Side-chain replacements in a minibinder against a DUF1801 domain-containing protein

A phenylalanine on a strand of the target, a DUF1801 domain-containing protein from Cyclobacteriaceae bacterium, lay beneath one helix of the starting 76-residue minibinder. All structures and changes in binding described here were predicted by computation, and none was measured in a laboratory.

Target sequence: MRITKASTNAHVQNLKKNSRAIPLPLEETFSNLVGLLEPVQASFEIRVNNPQHYELWTTHIYRTFSQKARYKKGLMFASVIVFSKFVSFYFYPLYLNKELKNQLSDELKPFVGGESCFRFKKPDDIPHSELNRLISDGFAYYSGQGWIEEKS

Starting binder sequence: MESEEEILEMPEGPKEQGKFMVKDLVKDIAGDILSDDDIEKLADLITKFGEFKLINKLLDMSREEIRKFVAKILNN

Folding the sequences together gives this model.
């Protein structure tokens, strides 16, 4: 028996309102963005995984640049969140590495919604090749810093 | 003249990393009408209680509605 029924007061009712129908364009956008993260997913911990929110984190506290306490519980790589009017693709490597930010392709620039975030409203907004390359470059950056544990 | 230390800037733990993401989004939605202090407090609230639905409320509000709403929930 799942215990989710044990919390059936106002909090649970608010969550049910949030789980109402996601507009099809946003649902497809979310699915596409999560799919673009699939090639690197095995190197990360999935800390959030539901139809509206998907989040990848490193798993370990580091020997390399470990300021021992600061990264004790991991470092975010990406967070994909469905909001009412767009899907946010938050890509933490852009915050940490200004060179990645400075080299953003012209195809990605119209969708920038902050320092480390892109916002997409429909699947056709996503420049798949350019975003896939950015994800690969961000992964290479994390790997080069020693933040990716090799399991072989 | 480019001693770039930006690569070594290490953010805080997981809560602060999540808050930074939320703060970035709040700034984009309403950074031109909220003080930096209000943005910080609002991001704290959203992060602490997992209230991403507050973001959706802000997205549906006019600028004057956002100002009044934020003043009310930060008890101003």
């Amino acid at each position: 028996m799942r215990i989710t029924k044990a919390s059936t007061n106002a909090h649970v009712q608010n969550l049910k309102k949030n789980s109402r129908a996601i507009p099809l364009p946003l649902e497809e956008t979310f699915s596409n963005l999560v799919g673009l993260l699939e090639p690197v997913q095995a190197s990360f911990e999935i800390r959030v995984n539901n139809p509206q929110h998907y989040e990848l984190w490193t798993t370990h506290i580091y020997r390399t640049f470990s300021q021992k306490a600061r990264y004790k519980k991991g470092l975010m790589f990406a967070s994909v969140i469905v909001f009412s009017k767009f899907v946010s693709f938050y890509f933490y490597p852009l915050y940490l590495n200004k060179e990645l930010k400075n080299q953003l392709s012209d195809e990605l620039k119209p969708f920038v919604g902050g320092e480390s975030c892109f916002r997409f409203k429909k699947p056709d907004d996503i420049p798949h090749s350019e975003l896939n390359r950015l994800i690969s470059d961000g992964f290479a950056y994390y790997s080069g810093q020693g933040w990716i544990e090799e399991k072989s | 003249m480019e001693s770039e230390e930006e690569i070594l800037e290490m953010p805080e733990g997981p809560k602060e990393q999540g808050k930074f993401m939320v703060k970035d989004l709040v700034k984009d939605i309403a950074g031109d009408i909220l003080s930096d202090d209000d943005i910080e407090k609002l991001a704290d609230l959203i992060t602490k209680f997992g209230e991403f639905k507050l973001i959706n409320k802000l997205l549906d509000m006019s600028r004057e509605e956002i100002r009044k709403f934020v003043a009310k929930i930060l008890n101003n």

In the starting model, binder helix 4 covered this residue, Phe83, while helix 2 ran across the target from Trp57 to Arg119. Each trial made one replacement in the binder and was compared with the running best, initially the starting design.

Trial 1 introduced E51I, and predicted affinity was higher. Binder Glu51, in helix 4, had made no stable contact, whereas isoleucine rested against target Phe83. A branched hydrocarbon probably suited that aromatic surface better than a carboxylate. Nearby, binder Phe52 exchanged target Phe83 for Gln52, and binder Leu25 lost target Phe86. E51I was carried forward.

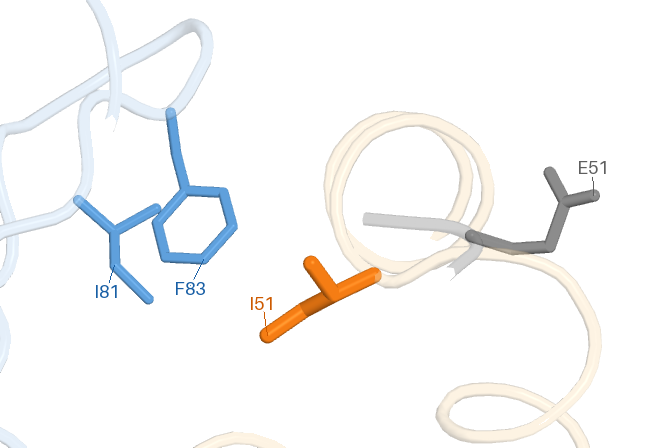
E51I beside target Ile81 and Phe83, with the old side chain gray, the new one orange and target residues blue. Only one of the repeated predictions is pictured each time, with dashes for its possible hydrogen bonds; the description keeps to bonds found in a majority of the models.

In trial 2, L59F lowered predicted affinity. Binder Leu59, in helix 4, had touched target Phe83 and Phe86 and made a backbone hydrogen bond to Lys85. Phenylalanine kept both aromatic neighbors but lost the bond, and binder Asn56 no longer packed against target Ser84. The larger, rigid ring may have crowded this edge of the site. Leu59 was retained.

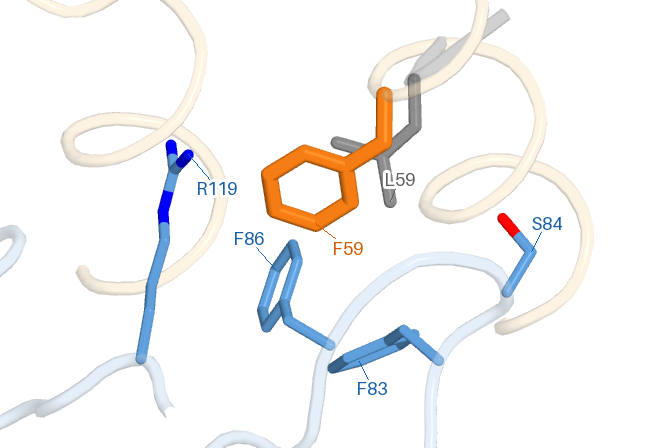
L59F with target Phe83, Ser84, Phe86 and Arg119.

Trial 3, P11V, left predicted affinity about the same. Binder Pro11, in the loop before helix 2, had only grazed target Tyr71 and Tyr92. Valine made fuller contact with Tyr71, but this peripheral packing apparently added little, and proline was kept.

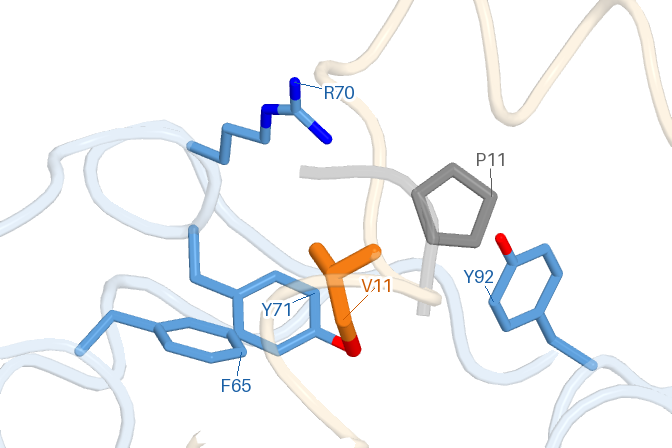
P11V with target Phe65, Arg70, Tyr71 and Tyr92.

Predicted affinity was essentially unchanged by F49Y in trial 4. Neither ring at this helix 3 position held a contact with the target, so the added hydroxyl had no partner there. Elsewhere, binder Leu8 reached target Lys98 and binder Glu9 formed a salt bridge with target Arg70, while binder Asp24 lost a hydrogen bond to the backbone of target Ser116. The replacement was not adopted.

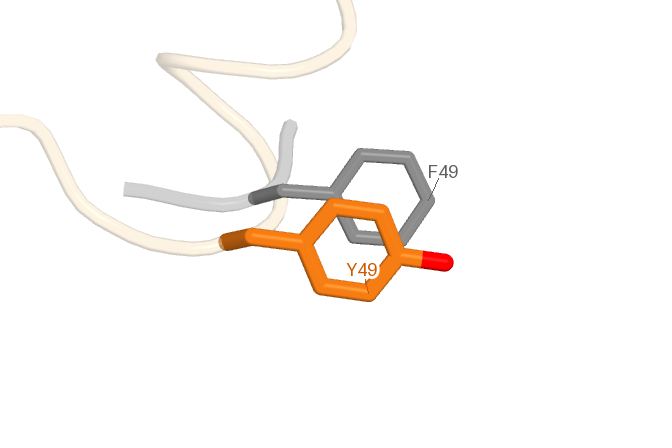
F49Y, with no target residue near enough to be drawn.

Trial 5 tested L8Q, with no appreciable change in predicted affinity. This binder loop position had no persistent target contact as either leucine or glutamine, which probably explained its indifference to polarity. The running best stayed as it was.

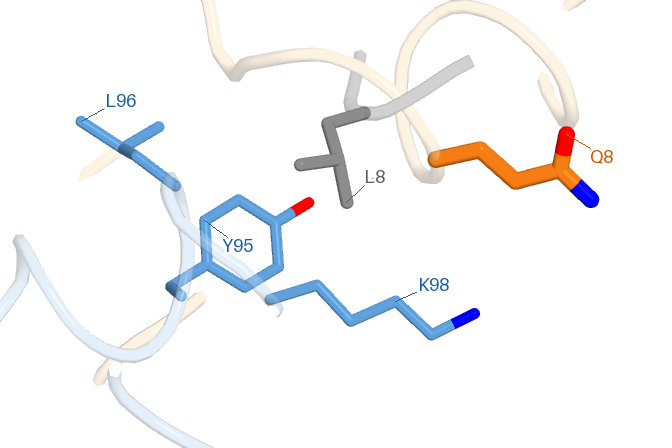
L8Q with target Tyr95, Leu96 and Lys98.

With L59S in trial 6, predicted affinity stayed level. Serine only brushed target Phe86, giving up leucine's contact with Phe83 and its backbone hydrogen bond to Lys85, while binder Phe52 moved from target His53 to Phe83. Because serine lost that bond without penalty, added bulk was the likelier reason for the earlier phenylalanine result. Leucine again remained.

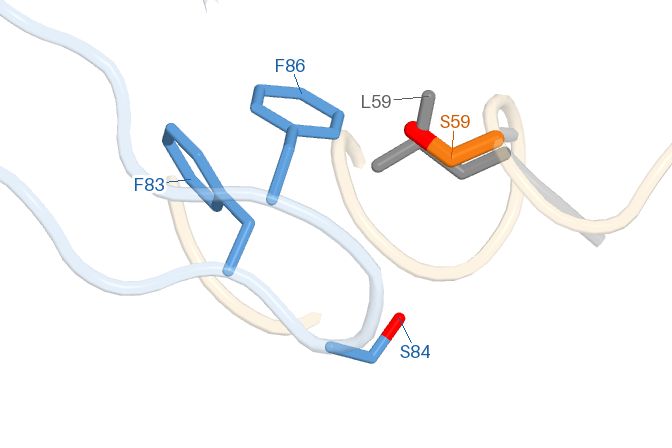
L59S with target Phe83, Ser84 and Phe86.

E9I, in trial 7, made little difference to predicted affinity. Binder Glu9, in the loop, had been in marginal contact with target Tyr95, and isoleucine found no lasting partner. A hydrophobic side chain seemed to offer nothing without a surface to cover, and it was not kept.

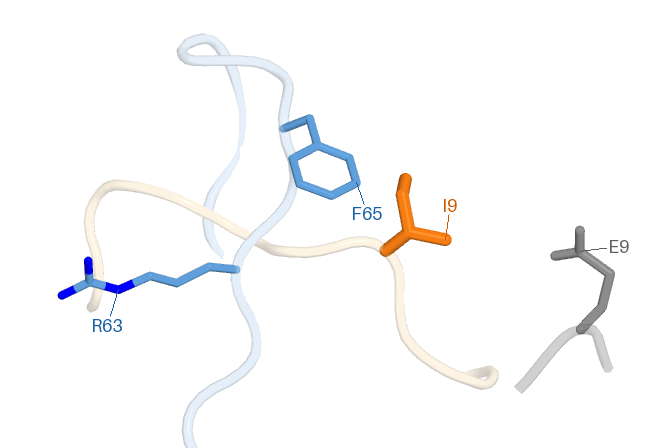
E9I with target Arg63 and Phe65, the old binder laid onto the new pose.

Trial 8 made the replacement I55L, and predicted affinity was far lower. Both isomers, in binder helix 4, lay against target Phe83, so the contacts did not explain the drop. Moving the branch one carbon outward might have disturbed the fit against the ring or within the binder itself. Ile55 was retained.

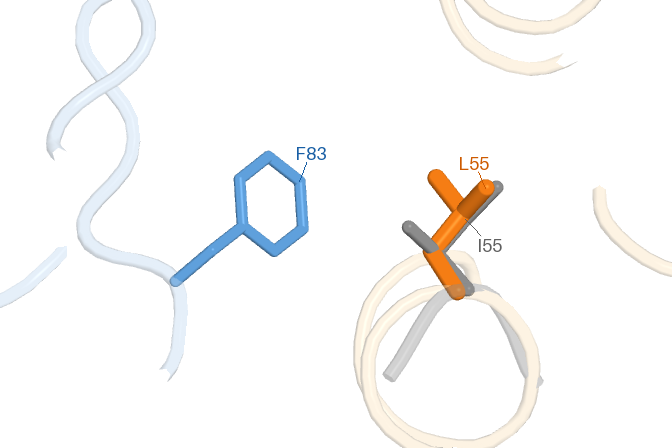
I55L with target Phe83.

In trial 9, Q17I gave a much lower predicted affinity. Binder Gln17, in helix 2, had lain against target Trp57, Leu75 and Tyr92 while hydrogen bonding to the backbone of Gly74 and Met76. Isoleucine touched Trp57, Met76 and Tyr92 but could not make those bonds. The pose shifted, and although binder Leu25 gained target Phe86, binder Asp24 lost its contact with target Tyr90 and its bond to Ser116. The glutamine amide probably fixed the helix in place by satisfying backbone groups among hydrophobic side chains. Gln17 stayed.

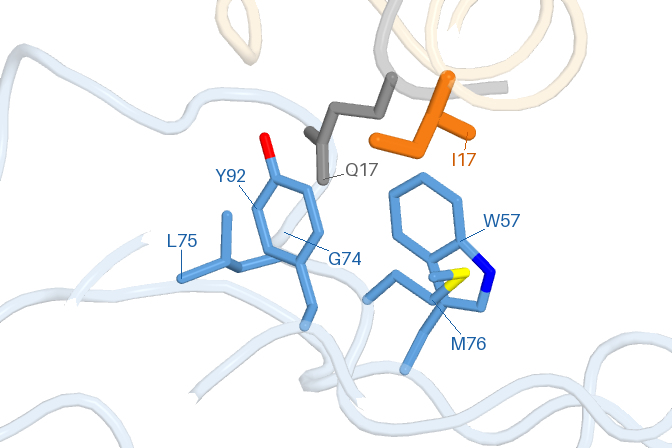
Q17I with target Trp57, Gly74, Leu75, Met76 and Tyr92.

Trial 10 introduced D28L, which raised predicted affinity. Binder Asp28, in helix 2, had touched target Gly113 and formed a salt bridge with Arg119. Leucine gave up the salt bridge but stayed against both residues, added Phe86 and made a backbone hydrogen bond to Arg119. Binder Leu25, Lys27 and Phe52 also gained target Cys117, Gly114 and Phe83, respectively. Covering this patch, presumably including the aliphatic stem of the arginine, appeared to be worth more than pairing with its charge. D28L joined E51I in the running best.

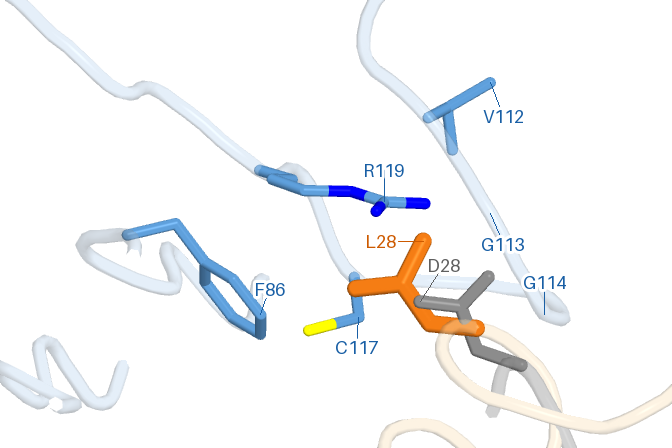
D28L with target Phe86, Gly113, Cys117 and Arg119.

Predicted affinity was higher with G18K in trial 11. Binder Gly18, in helix 2, had scarcely reached target Met76, whereas lysine extended to a salt bridge with target Glu55. Binder Phe20 gained target Tyr92 and binder Leu25 regained Phe86, while binder Leu28 lost Phe86 and binder Phe52 lost target Gln52. The new charge pair was a plausible cause, though replacing glycine may also have steadied the helix. G18K was carried forward.

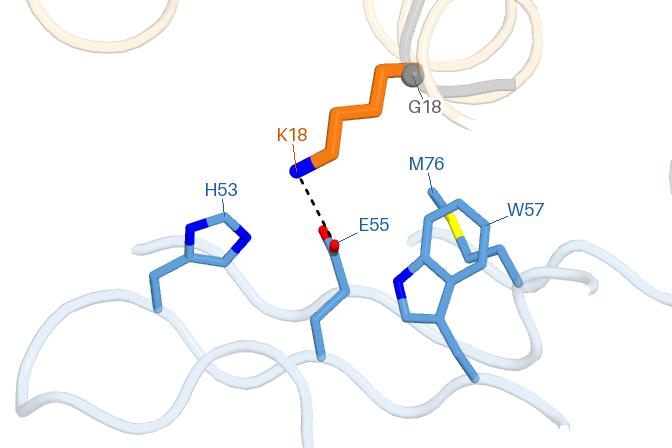
G18K with target His53, Glu55, Trp57 and Met76.

Trial 12, L28M, produced a predicted affinity similar to that of the running best. Methionine preserved the contacts of binder Leu28 with target Gly113, Cys117 and Arg119 and also reached Phe86, while binder Phe20 lost target Tyr92. The patch seemed to accept either nonpolar side chain, and leucine was kept.

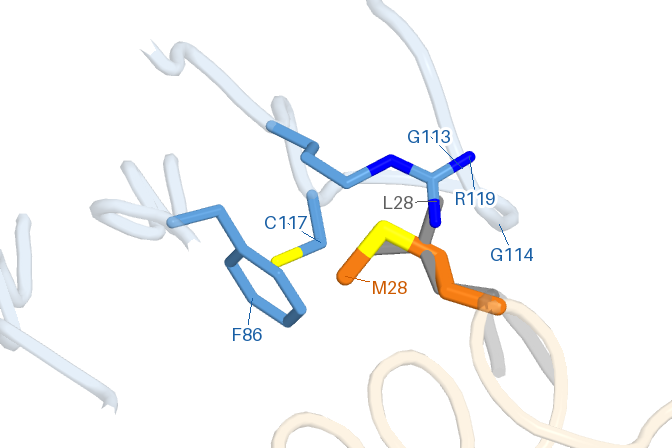
L28M with target Phe86, Gly113, Cys117 and Arg119.

In trial 13, the reversion L28D led to lower predicted affinity. Aspartate restored the salt bridge with target Arg119 and touched Gly113 and Gly114, but left Cys117. The pose shifted: binder Glu9, Lys18 and Met21 gained target Tyr95, Trp57 and Met76, while binder Phe20, Asp24 and Leu25 lost target Tyr92, Cys117 and Phe86. As in trial 10, the ion pair appeared to be a poor substitute for nonpolar packing. Leu28 remained.

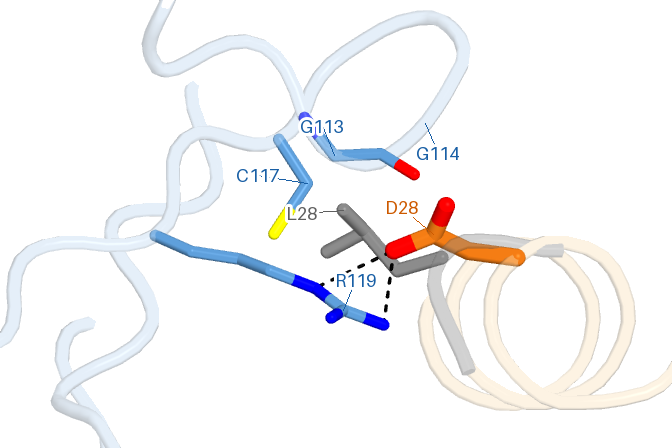
L28D with target Gly113, Gly114, Cys117 and Arg119.

D24G was made in trial 14, and predicted affinity fell sharply. Binder Asp24, in helix 2, had fitted against target Tyr90, Gly114, Glu115 and Cys117 and hydrogen bonded to the backbone of Glu115 and Ser116. The glycine variant could not be placed reliably on the target, so its contacts were uncertain. It probably lost an anchor to the target loop, and glycine may also have weakened the helix. Asp24 was retained.

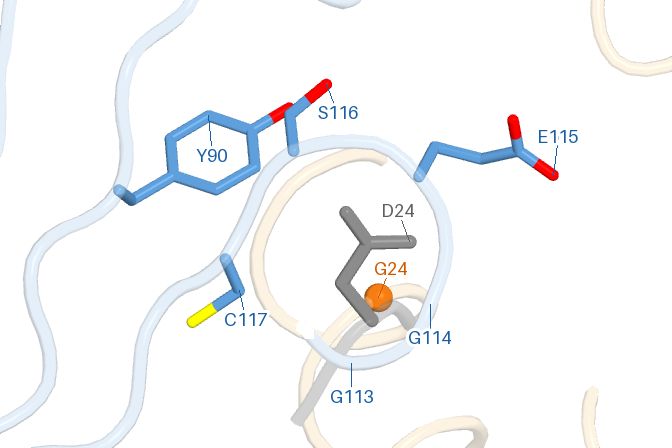
D24G with target Tyr90 and Gly113 to Cys117, the variant laid onto the earlier design's pose.

Trial 15 tested P14G, for which predicted affinity was much lower. Binder Pro14, early in helix 2, had sat against target Trp57 and Lys73, but glycine kept only a faint contact with Trp57. The pose shifted, with binder Met10 reaching target Leu96 and binder Leu28 exchanging target Cys117 for Phe86. Proline likely supplied both a compact surface for the indole ring and a rigid backbone, and it was kept.

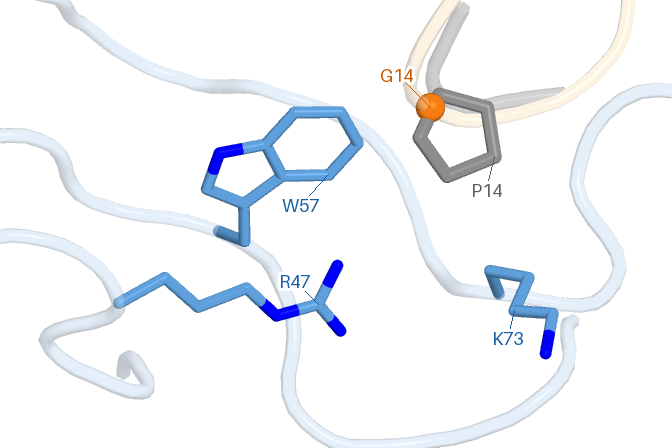
P14G with target Arg47, Trp57 and Lys73.

In trial 16, predicted affinity was lower with L28Q. Glutamine touched only target Gly113, giving up Cys117 and Arg119. Binder Lys18 and Met21 gained target Trp57 and Met76, but binder Asp24 and Leu25 lost target Cys117 and Phe86, and binder Phe20 lost Tyr92. Since a neutral amide fell short as aspartate had, while methionine did not, polarity rather than charge alone seemed to be the drawback. Leucine stayed.

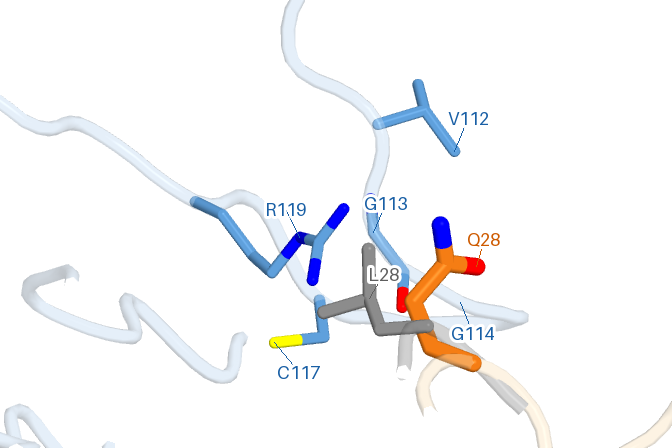
L28Q with target Gly113, Gly114, Cys117 and Arg119.

Trial 17 introduced P14R and returned a lower predicted affinity. Arginine maintained the contacts with target Trp57 and Lys73 but brought its positive charge close to target Arg47. The pose shifted, binder Met10 gained target Leu96, and binder Leu25 lost target Phe86. Retained packing may explain why the loss was smaller than with glycine, while charge repulsion and the missing proline ring probably accounted for the deficit. The replacement was not adopted.

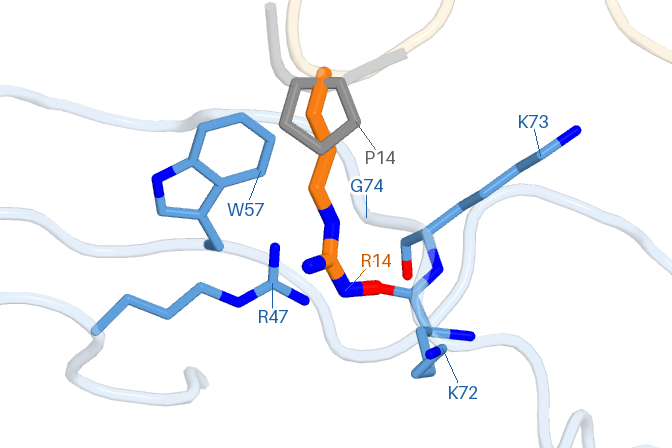
P14R with target Arg47, Trp57 and Lys73.

The best design overall was that of trial 11, carrying G18K, D28L and E51I. Its interface was modelled with confidence, and its predicted affinity was far higher than that of the starting design.

Final binder sequence: MESEEEILEMPEGPKEQKKFMVKDLVKLIAGDILSDDDIEKLADLITKFGIFKLINKLLDMSREEIRKFVAKILNN

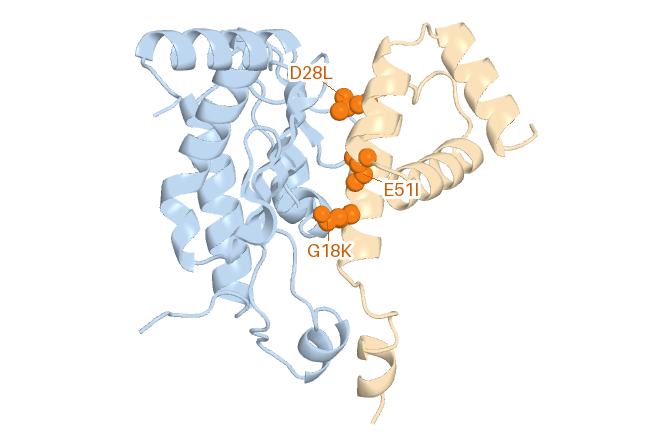
The final complex, with the target pale blue, the binder pale orange and side chains that differ from the start as orange spheres.

For this target, the predictions favored a helix 2 held by polar contacts to the target backbone: binder Gln17 to Gly74 and Met76, and binder Asp24 to Glu115 and Ser116. They also favored proline at binder position 14 against target Trp57, lysine at 18 opposite target Glu55, and leucine or methionine at 28 over target Cys117 and Arg119. On helix 4, isoleucine was preferred at both 51 and 55, against target Phe83. Binder Phe20, Met21, Leu25, Phe52 and Asn56 also lined the modelled interface but were not varied, while positions 8, 9, 11 and 49 tolerated the replacements tried. The predictions argued against glycine at 14 or 24, arginine at 14 near target Arg47, isoleucine in place of the amide at 17, leucine at 55, a bulky ring at 59, and a polar side chain at 28, even one that formed a salt bridge.